# Reading a minibinder interface on COP9 complex subunit 7a

The binder covered a mostly helical surface on Cop9 complex subunit 7a from Corchorus olitorius, where nonpolar and aromatic side chains lay beside loops with exposed backbone. The sequence used may be just one domain of that protein. All structures and binding outcomes here were computed, and none was measured at the bench.

Target sequence: MDIEQKQAEWIDHFTKQASAQKGSALAPVIVEATSHPSLFAFSEILAVPAVAELEGTENSMYLEVLRLFAHGTWSDYKSKSDYQ

Starting minibinder, 64 residues: SREEVIDLAYDIAEKLLRERSGNPEAARMLKKMERGRNNPAAREELLFEALRLLRRVREERARQ

In silico complex, binder last:
């Protein structure tokens, strides 16, 4: 099984877990995912609606932790705007 | 809060580096993080350095 297949299986596992949870119940899912010894592609987990809905709530800190692991800097997260 | 986000990410990163203490880069990064945890000028930058190292190490492990 190659590395792309393994990443996809872990991503599928965590996105299914996250989709079944809301609010503070997402905390252990996100902590487990970010603590995973071999998972490194967090972008699909960020896209899960239940995770995205944490924005602006008291649980938004877990969304921000996941963003740090996915992007590695605040500037990548912040510099989304395109100005010409 | 921003501080709570950094605290949690810092704890996770230290745990992951500690599990890799046989890797000299991870051991050195862990010591820097432990020394800089209470230094507001450095702790966020140390966290990002650690996250970049962990991403690289995880990618290499996944290939093996």
């Amino acid at each position: 099984m190659d590395i792309e297949q393994k990443q996809a299986e872990w991503i599928d596992h965590f996105t299914k877990q996250a989709s079944a949870q809301k609010g503070s119940a997402l905390a252990p899912v996100i902590v487990e995912a970010t603590s995973h010894p071999s998972l490194f592609a967090f972008s699909e987990i960020l896209a899960v609606p239940a995770v995205a809905e944490l924005e602006g709530t008291e649980n938004s800190m877990y969304l921000e932790v996941l963003r740090l692991f996915a992007h590695g800097t605040w500037s990548d997260y912040k510099s989304k705007s395109d100005y010409q | 809060s921003r501080e709570e986000v950094i605290d949690l990410a810092y704890d996770i990163a230290e745990k992951l580096l500690r599990e890799r203490s046989g890797n000299p880069e991870a051991a050195r990064m862990l010591k820097k993080m432990e020394r800089g945890r209470n230094n507001p000028a450095a702790r966020e930058e140390l966290l990002f350095e650690a996250l970049r190292l962990l991403r690289r190490v995880r990618e290499e492990r996944a290939r093996q």

In the starting model, the binder's first helix lay across target M61, V65, T34 and S35. Its third helix ran from target W74, past L68 and F69, to the loop carrying F40. Every swap below was made in the binder and compared with the best design so far.

## Trial 1: R2Y/L51R

With R2Y/L51R, predicted affinity fell. In the binder's opening loop, R2 had rested against target W74, whereas Y2 found no stable partner. On the third helix, R51 kept the leucine's contacts with target L68 and F69 and also reached H71, hydrogen bonding to its backbone. Placing a charge beside nonpolar residues may have cost more than that bond returned, though either swap could have been responsible.

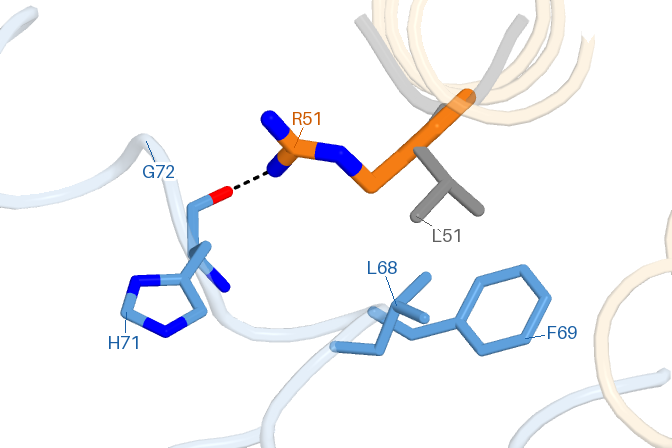
Binder swap L51R near target L68, F69, H71 and G72, with the old side chain gray, the new one orange and target residues blue. These views use one predicted model apiece and draw its polar contacts as dashes; some don't hold up in repeat predictions, and the text doesn't count them.

## Trial 2: E44I/E59R

E44I/E59R ranked about level with the starting design, so neither swap was kept. Isoleucine at position 44 could not make the glutamate's hydrogen bond to target W74, but it lay against both W74 and Y77, plausibly an even trade. Farther along the third helix, position 59 touched target F40 with either charge.

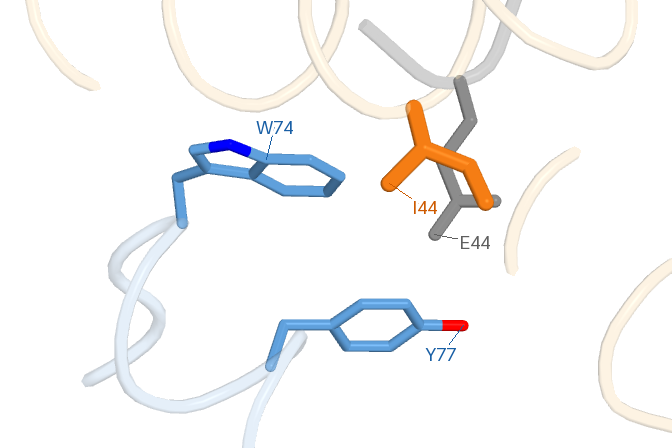
E44I beside target W74 and Y77.

## Trial 3: R58I/E59F

Predicted affinity was essentially unchanged by R58I/E59F. Binder R58 had hydrogen bonded to the backbone of target T34 and L39. I58 lost those bonds but stayed against target S38 and F40, while F59 took over the glutamate's contact with F40. Nonpolar contact may have made up for the missing bonds.

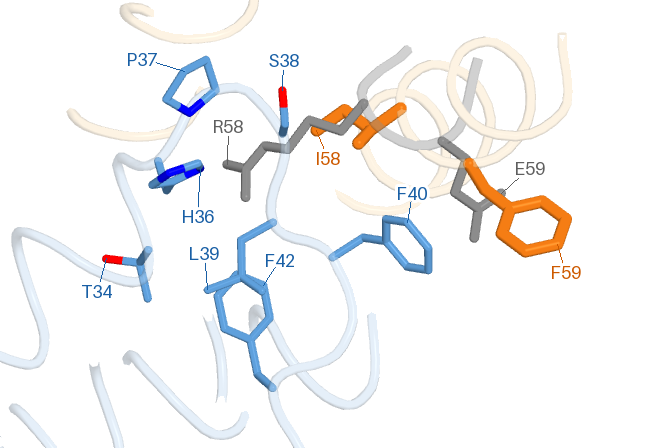
R58I/E59F with target T34, the H36 to F40 loop and F42.

## Trial 4: I12D/F48L

The I12D/F48L variant scored far below the starting design, and the model could not place it reliably. On the first helix, I12 had nestled against target T34, S35 and F69; on the third, F48 had covered target L68, G72, T73 and W74. Burying an aspartate is generally costly and leucine offers less surface than phenylalanine, so both swaps were suspects.

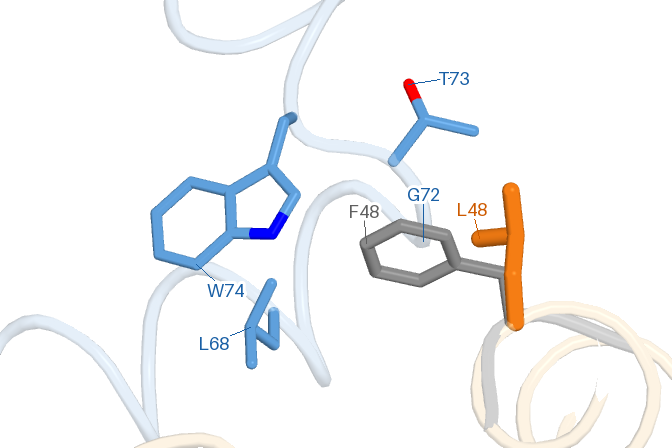
F48L near target L68, G72, T73 and W74, with the variant laid onto the earlier design's pose.

## Trial 5: R55I/R61Y

R55I/R61Y left the ranking about where it was. Both arginines, on the third helix, had only grazed the target. I55 met target H71 and Y61 met target I3 and F40, while binder E59 lost touch with F40. New contacts alone did not guarantee a predicted gain.

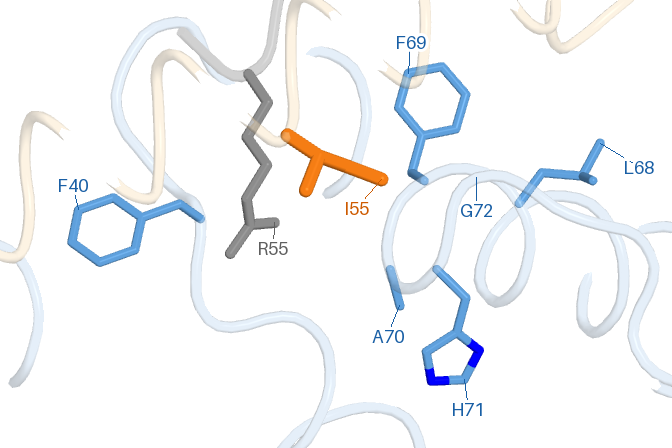
R55I with target F40 and L68 through G72.

## Trial 6: L8Y/F48W

L8Y/F48W ranked lower. On the first helix, Y8 retained the leucine's contacts with target M61 and V65 but lost Y62. W48 still met target L68 and G72 and added H71, but left T73 and W74. Binder I12 also came away from target T34 and S35, suggesting that the bulkier side chains disturbed the seating of the helices.

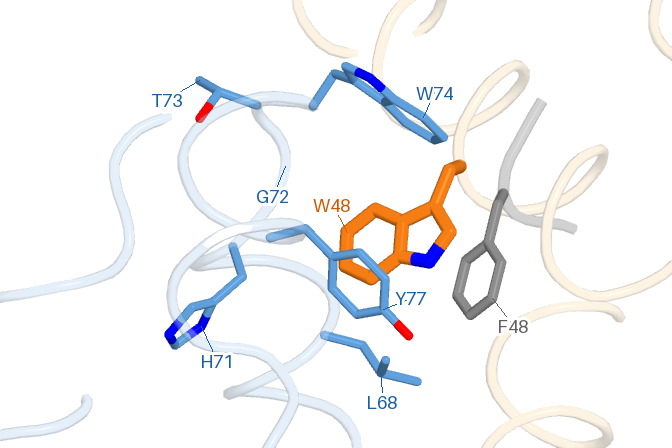
F48W among target L68, H71, G72, T73, W74 and Y77.

## Trial 7: V5A/D11S

V5A/D11S made no clear difference to predicted affinity. The shorter A5 still touched target M61 and E64 but no longer reached V65. Position 11, also on the first helix, had no lasting target contact as aspartate or serine. The starting design apparently tolerated this trimming and remained the best design so far.

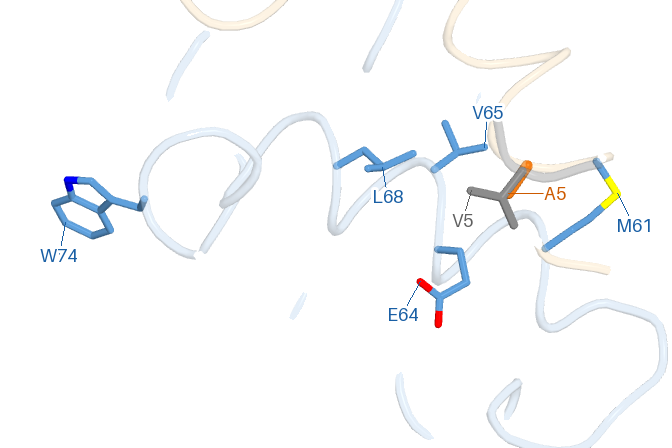
V5A near target M61, E64, V65, L68 and W74.

## Trial 8: R2N/A62L

Predicted affinity rose with R2N/A62L, and both swaps were carried forward. N2 exchanged the arginine's contact with target W74 for a hydrogen bond to Y77. At the end of the third helix, L62 touched both target I3 and F40, where alanine had met only I3. A short polar group suits a tyrosine hydroxyl and leucine suits a nonpolar patch, so either could have helped. Some unedited binder residues, including E44, R55 and R58, also changed their hydrogen bonding in this model.

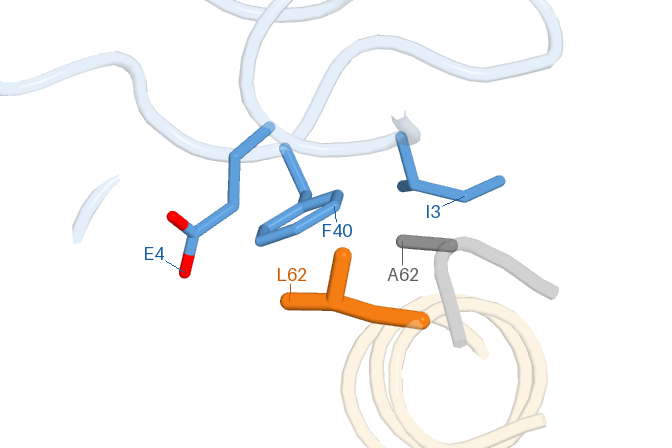
A62L near target I3, E4 and F40, with the old binder laid onto the new pose.

## Trial 9: V5A/L51R

Adding V5A/L51R to the new best design made predicted affinity fall sharply. A5 held on to target E64 alone, losing M61 and V65. R51 kept target F69 but lost L68, and binder F48 slipped off target L68 and Y77. Since V5A had been tolerated in trial 7 and L51R had now appeared in two losses, the arginine was the likelier cause, although it was never tested alone.

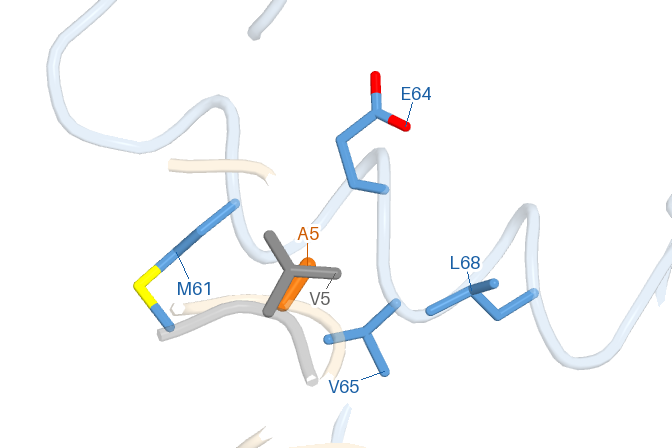
V5A with target M61, E64, V65 and L68.

## Trial 10: L8S/R55F

L8S/R55F ranked far lower and yielded no trustworthy binding arrangement. Binder L8 had occupied a nonpolar patch of target V31, M61, Y62 and V65, which a small, polar serine would fill poorly. R55 had touched target H71 and hydrogen bonded to the backbone of L68 and G72, bonds a phenylalanine side chain cannot form. The two losses could not be separated.

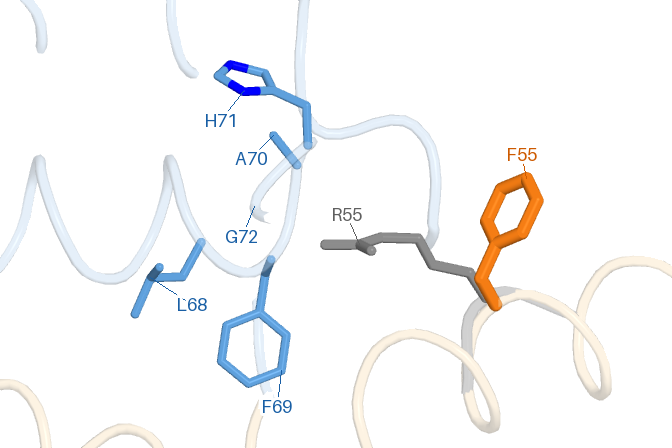
R55F near target L68 through G72, with the variant laid onto the earlier design's pose.

## Trial 11: I12K/E44H

A large fall in predicted affinity followed I12K/E44H. K12 preserved the isoleucine's contacts with target T34, S35 and F69, and added hydrogen bonds to S35 and the V31 backbone. H44 lost the glutamate's bond and contact with target Y77 and merely brushed W74. The lysine's extra bonds may not have repaid the cost of shielding its charge from water, and the loss at position 44 may have contributed.

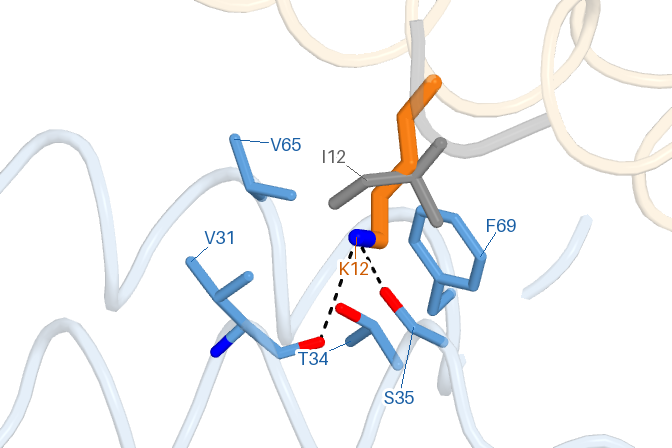
I12K among target V31, T34, S35, V65 and F69.

## Trial 12: R55T/R58Y

R55T/R58Y scored below the best design so far. T55 only skimmed target T73, giving up the arginine's backbone bonds. Y58 stayed on target F40 but traded bonds to the H36 and L39 backbone for one to Q7. Binder F48 also lost target T73, W74 and Y77, hinting that the third helix had shifted.

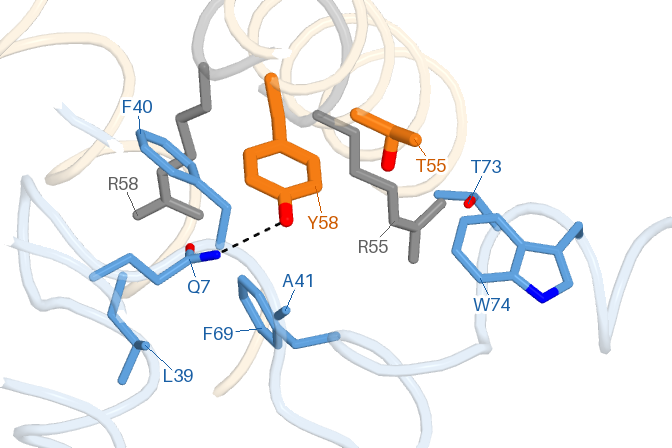
R55T/R58Y with target Q7, L39, F40, A41, F69, T73 and W74.

## Trial 13: A9G/L62A

The ranking went down with A9G/L62A. On the first helix, A9 had been in marginal contact with target L68 and F69, and G9 brushed only F69. A62 still touched target I3 and F40, so the contacts explained little. Alanine buries less surface than leucine, and glycine tends to destabilize helices; either might have mattered.

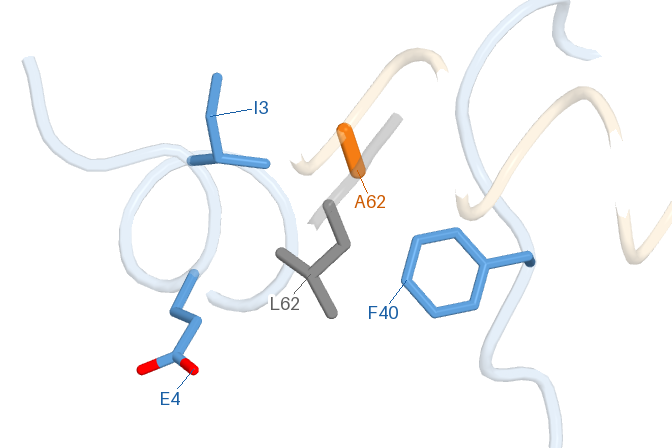
L62A beside target I3, E4 and F40.

## Trial 14: E4Q/L62A

E4Q/L62A also lowered predicted affinity. Binder position 4, early in the first helix, lay against target M61 as either glutamate or glutamine. A62 kept target F40 but lost I3. Two declines sharing L62A, with different partner swaps, suggested that the leucine contributed to the gain in trial 8.

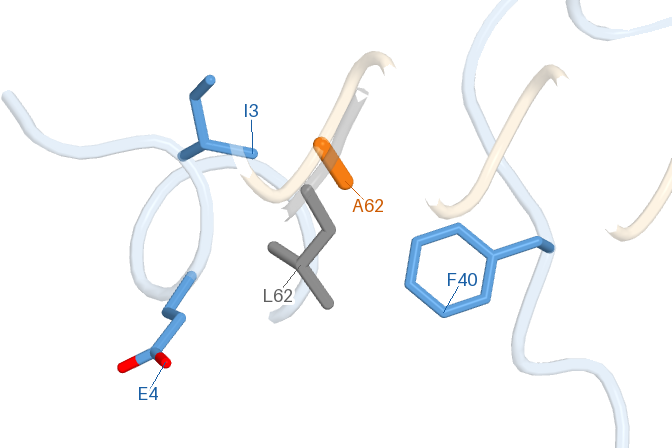
L62A with target I3, E4 and F40.

## Trial 15: I12T/L47H

I12T/L47H scored far below the best design so far, with no dependable placement on the target. Threonine is branched like isoleucine, but smaller and more polar, probably a poorer match for the site at target T34, S35 and F69. L47, on the third helix, had hardly met target L68, though histidine there might have disturbed the binder's own fold. All three replacements of I12 had accompanied large losses, each alongside another swap.

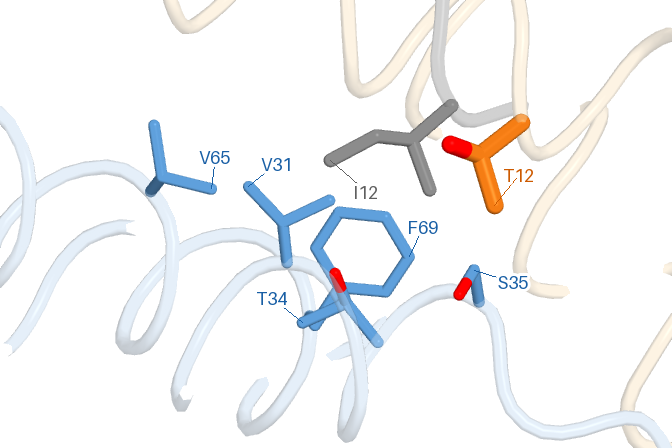
I12T near target V31, T34, S35, V65 and F69.

## Trial 16: L47Y/R58Y

Predicted affinity dropped steeply with L47Y/R58Y. Y47 pressed against target L68 and F69, where leucine had only skirted L68. Y58 touched target I3, S38 and F40 and again bonded to Q7 instead of the loop backbone. As in trial 12, binder F48 lost target T73, W74 and Y77, so tyrosine at 58 may have gained local contact at the expense of the helix's other end.

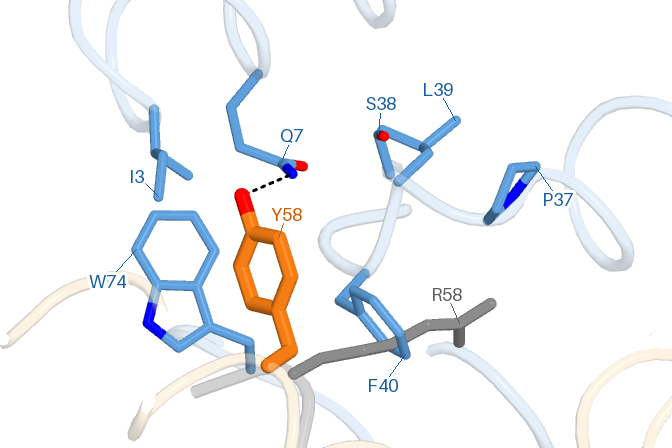
R58Y with target I3, Q7, P37 through F40, and W74.

## Trial 17: A9G/K15R

A9G/K15R ranked below the best design so far. G9, like alanine, made only faint contact with target L68 and F69. Later in the first helix, K15 had rested on target S35, whereas R15 just grazed S35 and V31. That looser fit or a more flexible helix could have accounted for the decline.

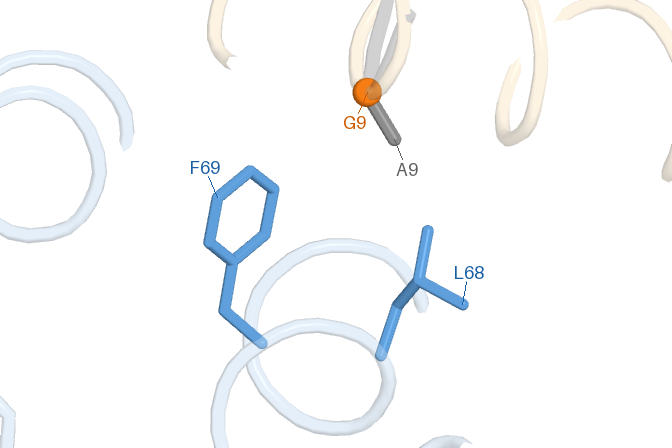
A9G beside target L68 and F69.

## Trial 18: R58K/E59R

R58K/E59R raised predicted affinity and became the best design so far. K58 preserved the hydrogen bonds to the backbone of target H36 and L39, and lay along P37, S38 and L39 as well as F40. R59 reached target F40, which E59 had stopped touching, and binder R55 bonded to the target's F69 backbone. The slimmer lysine may have fitted the loop more closely. E59R had been part of a neutral pair in trial 2, but that different background left the credit here unresolved.

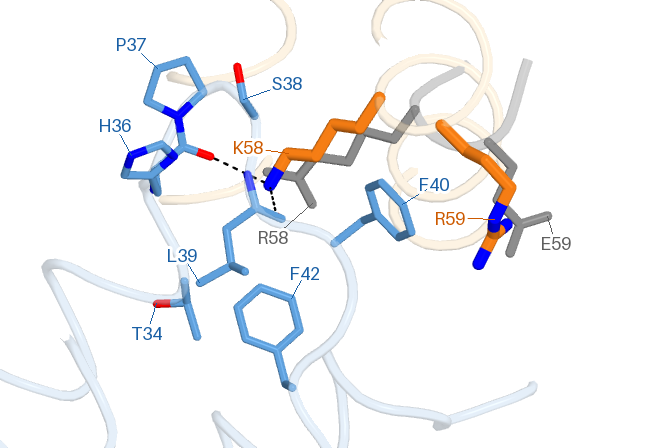
R58K/E59R with target T34, the H36 to F40 loop and F42.

## Trial 19: A9G/R20F

A9G/R20F scored on a par with the best design so far and was not kept. G9 remained in slight contact with target F69. Late in the first helix, F20 replaced the arginine's hydrogen bond to the target's P37 backbone with nonpolar contact on that proline. Binder L16 also reached P37, while K58 lost target S38 and L39. These changes may have balanced out, and A9G evidently did not always bring a decline.

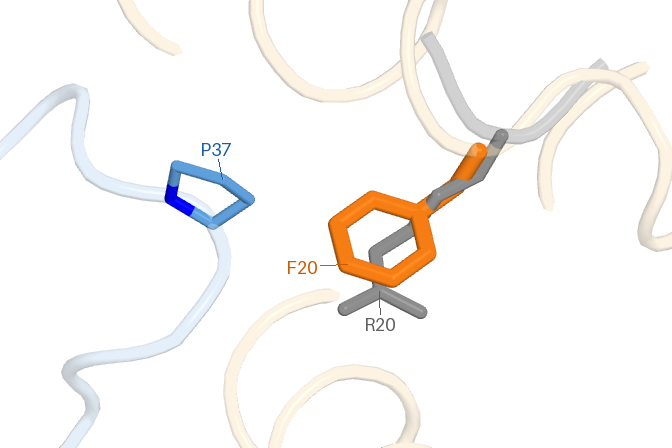
R20F beside target P37.

## What this target wants from a binder

The overall best design came from trial 18 and carried R2N/R58K/E59R/A62L. It ranked far higher than the start, and its interface was predicted with confidence.

Final sequence: SNEEVIDLAYDIAEKLLRERSGNPEAARMLKKMERGRNNPAAREELLFEALRLLRRVKRERLRQ

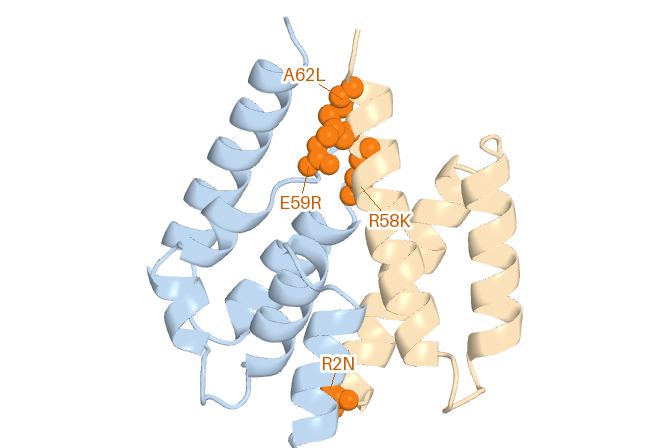
The final complex, with the target pale blue, the binder pale orange and side chains that differ from the start as orange spheres.

Because swaps came in pairs, preferences at single positions remained inferences. The predictions favored keeping a nonpolar center on the binder: L8 against target M61, Y62 and V65; I12 against T34, S35 and F69; L51 against L68 and F69; and F48 spanning L68 and the stretch from G72 to Y77.

Around that center, they favored a short polar N2 bonding to target Y77, and long basic side chains, R55 and K58, bonding to the backbone at target F69, H36 and L39. They also favored covering target F40 and I3, as binder R59 and L62 did. Binder positions 5, 11, 20, 44 and 61 each accepted a change in at least one pairing.

The predictions argued against charged or polar residues at binder positions 8, 12 and 51, resizing F48, histidine or tyrosine at 47, tyrosine at 58, and shrinking L62 to alanine. Extra hydrogen bonds or larger rings were not enough for a predicted gain, and the variants that ranked higher left the nonpolar center intact while refining its edges.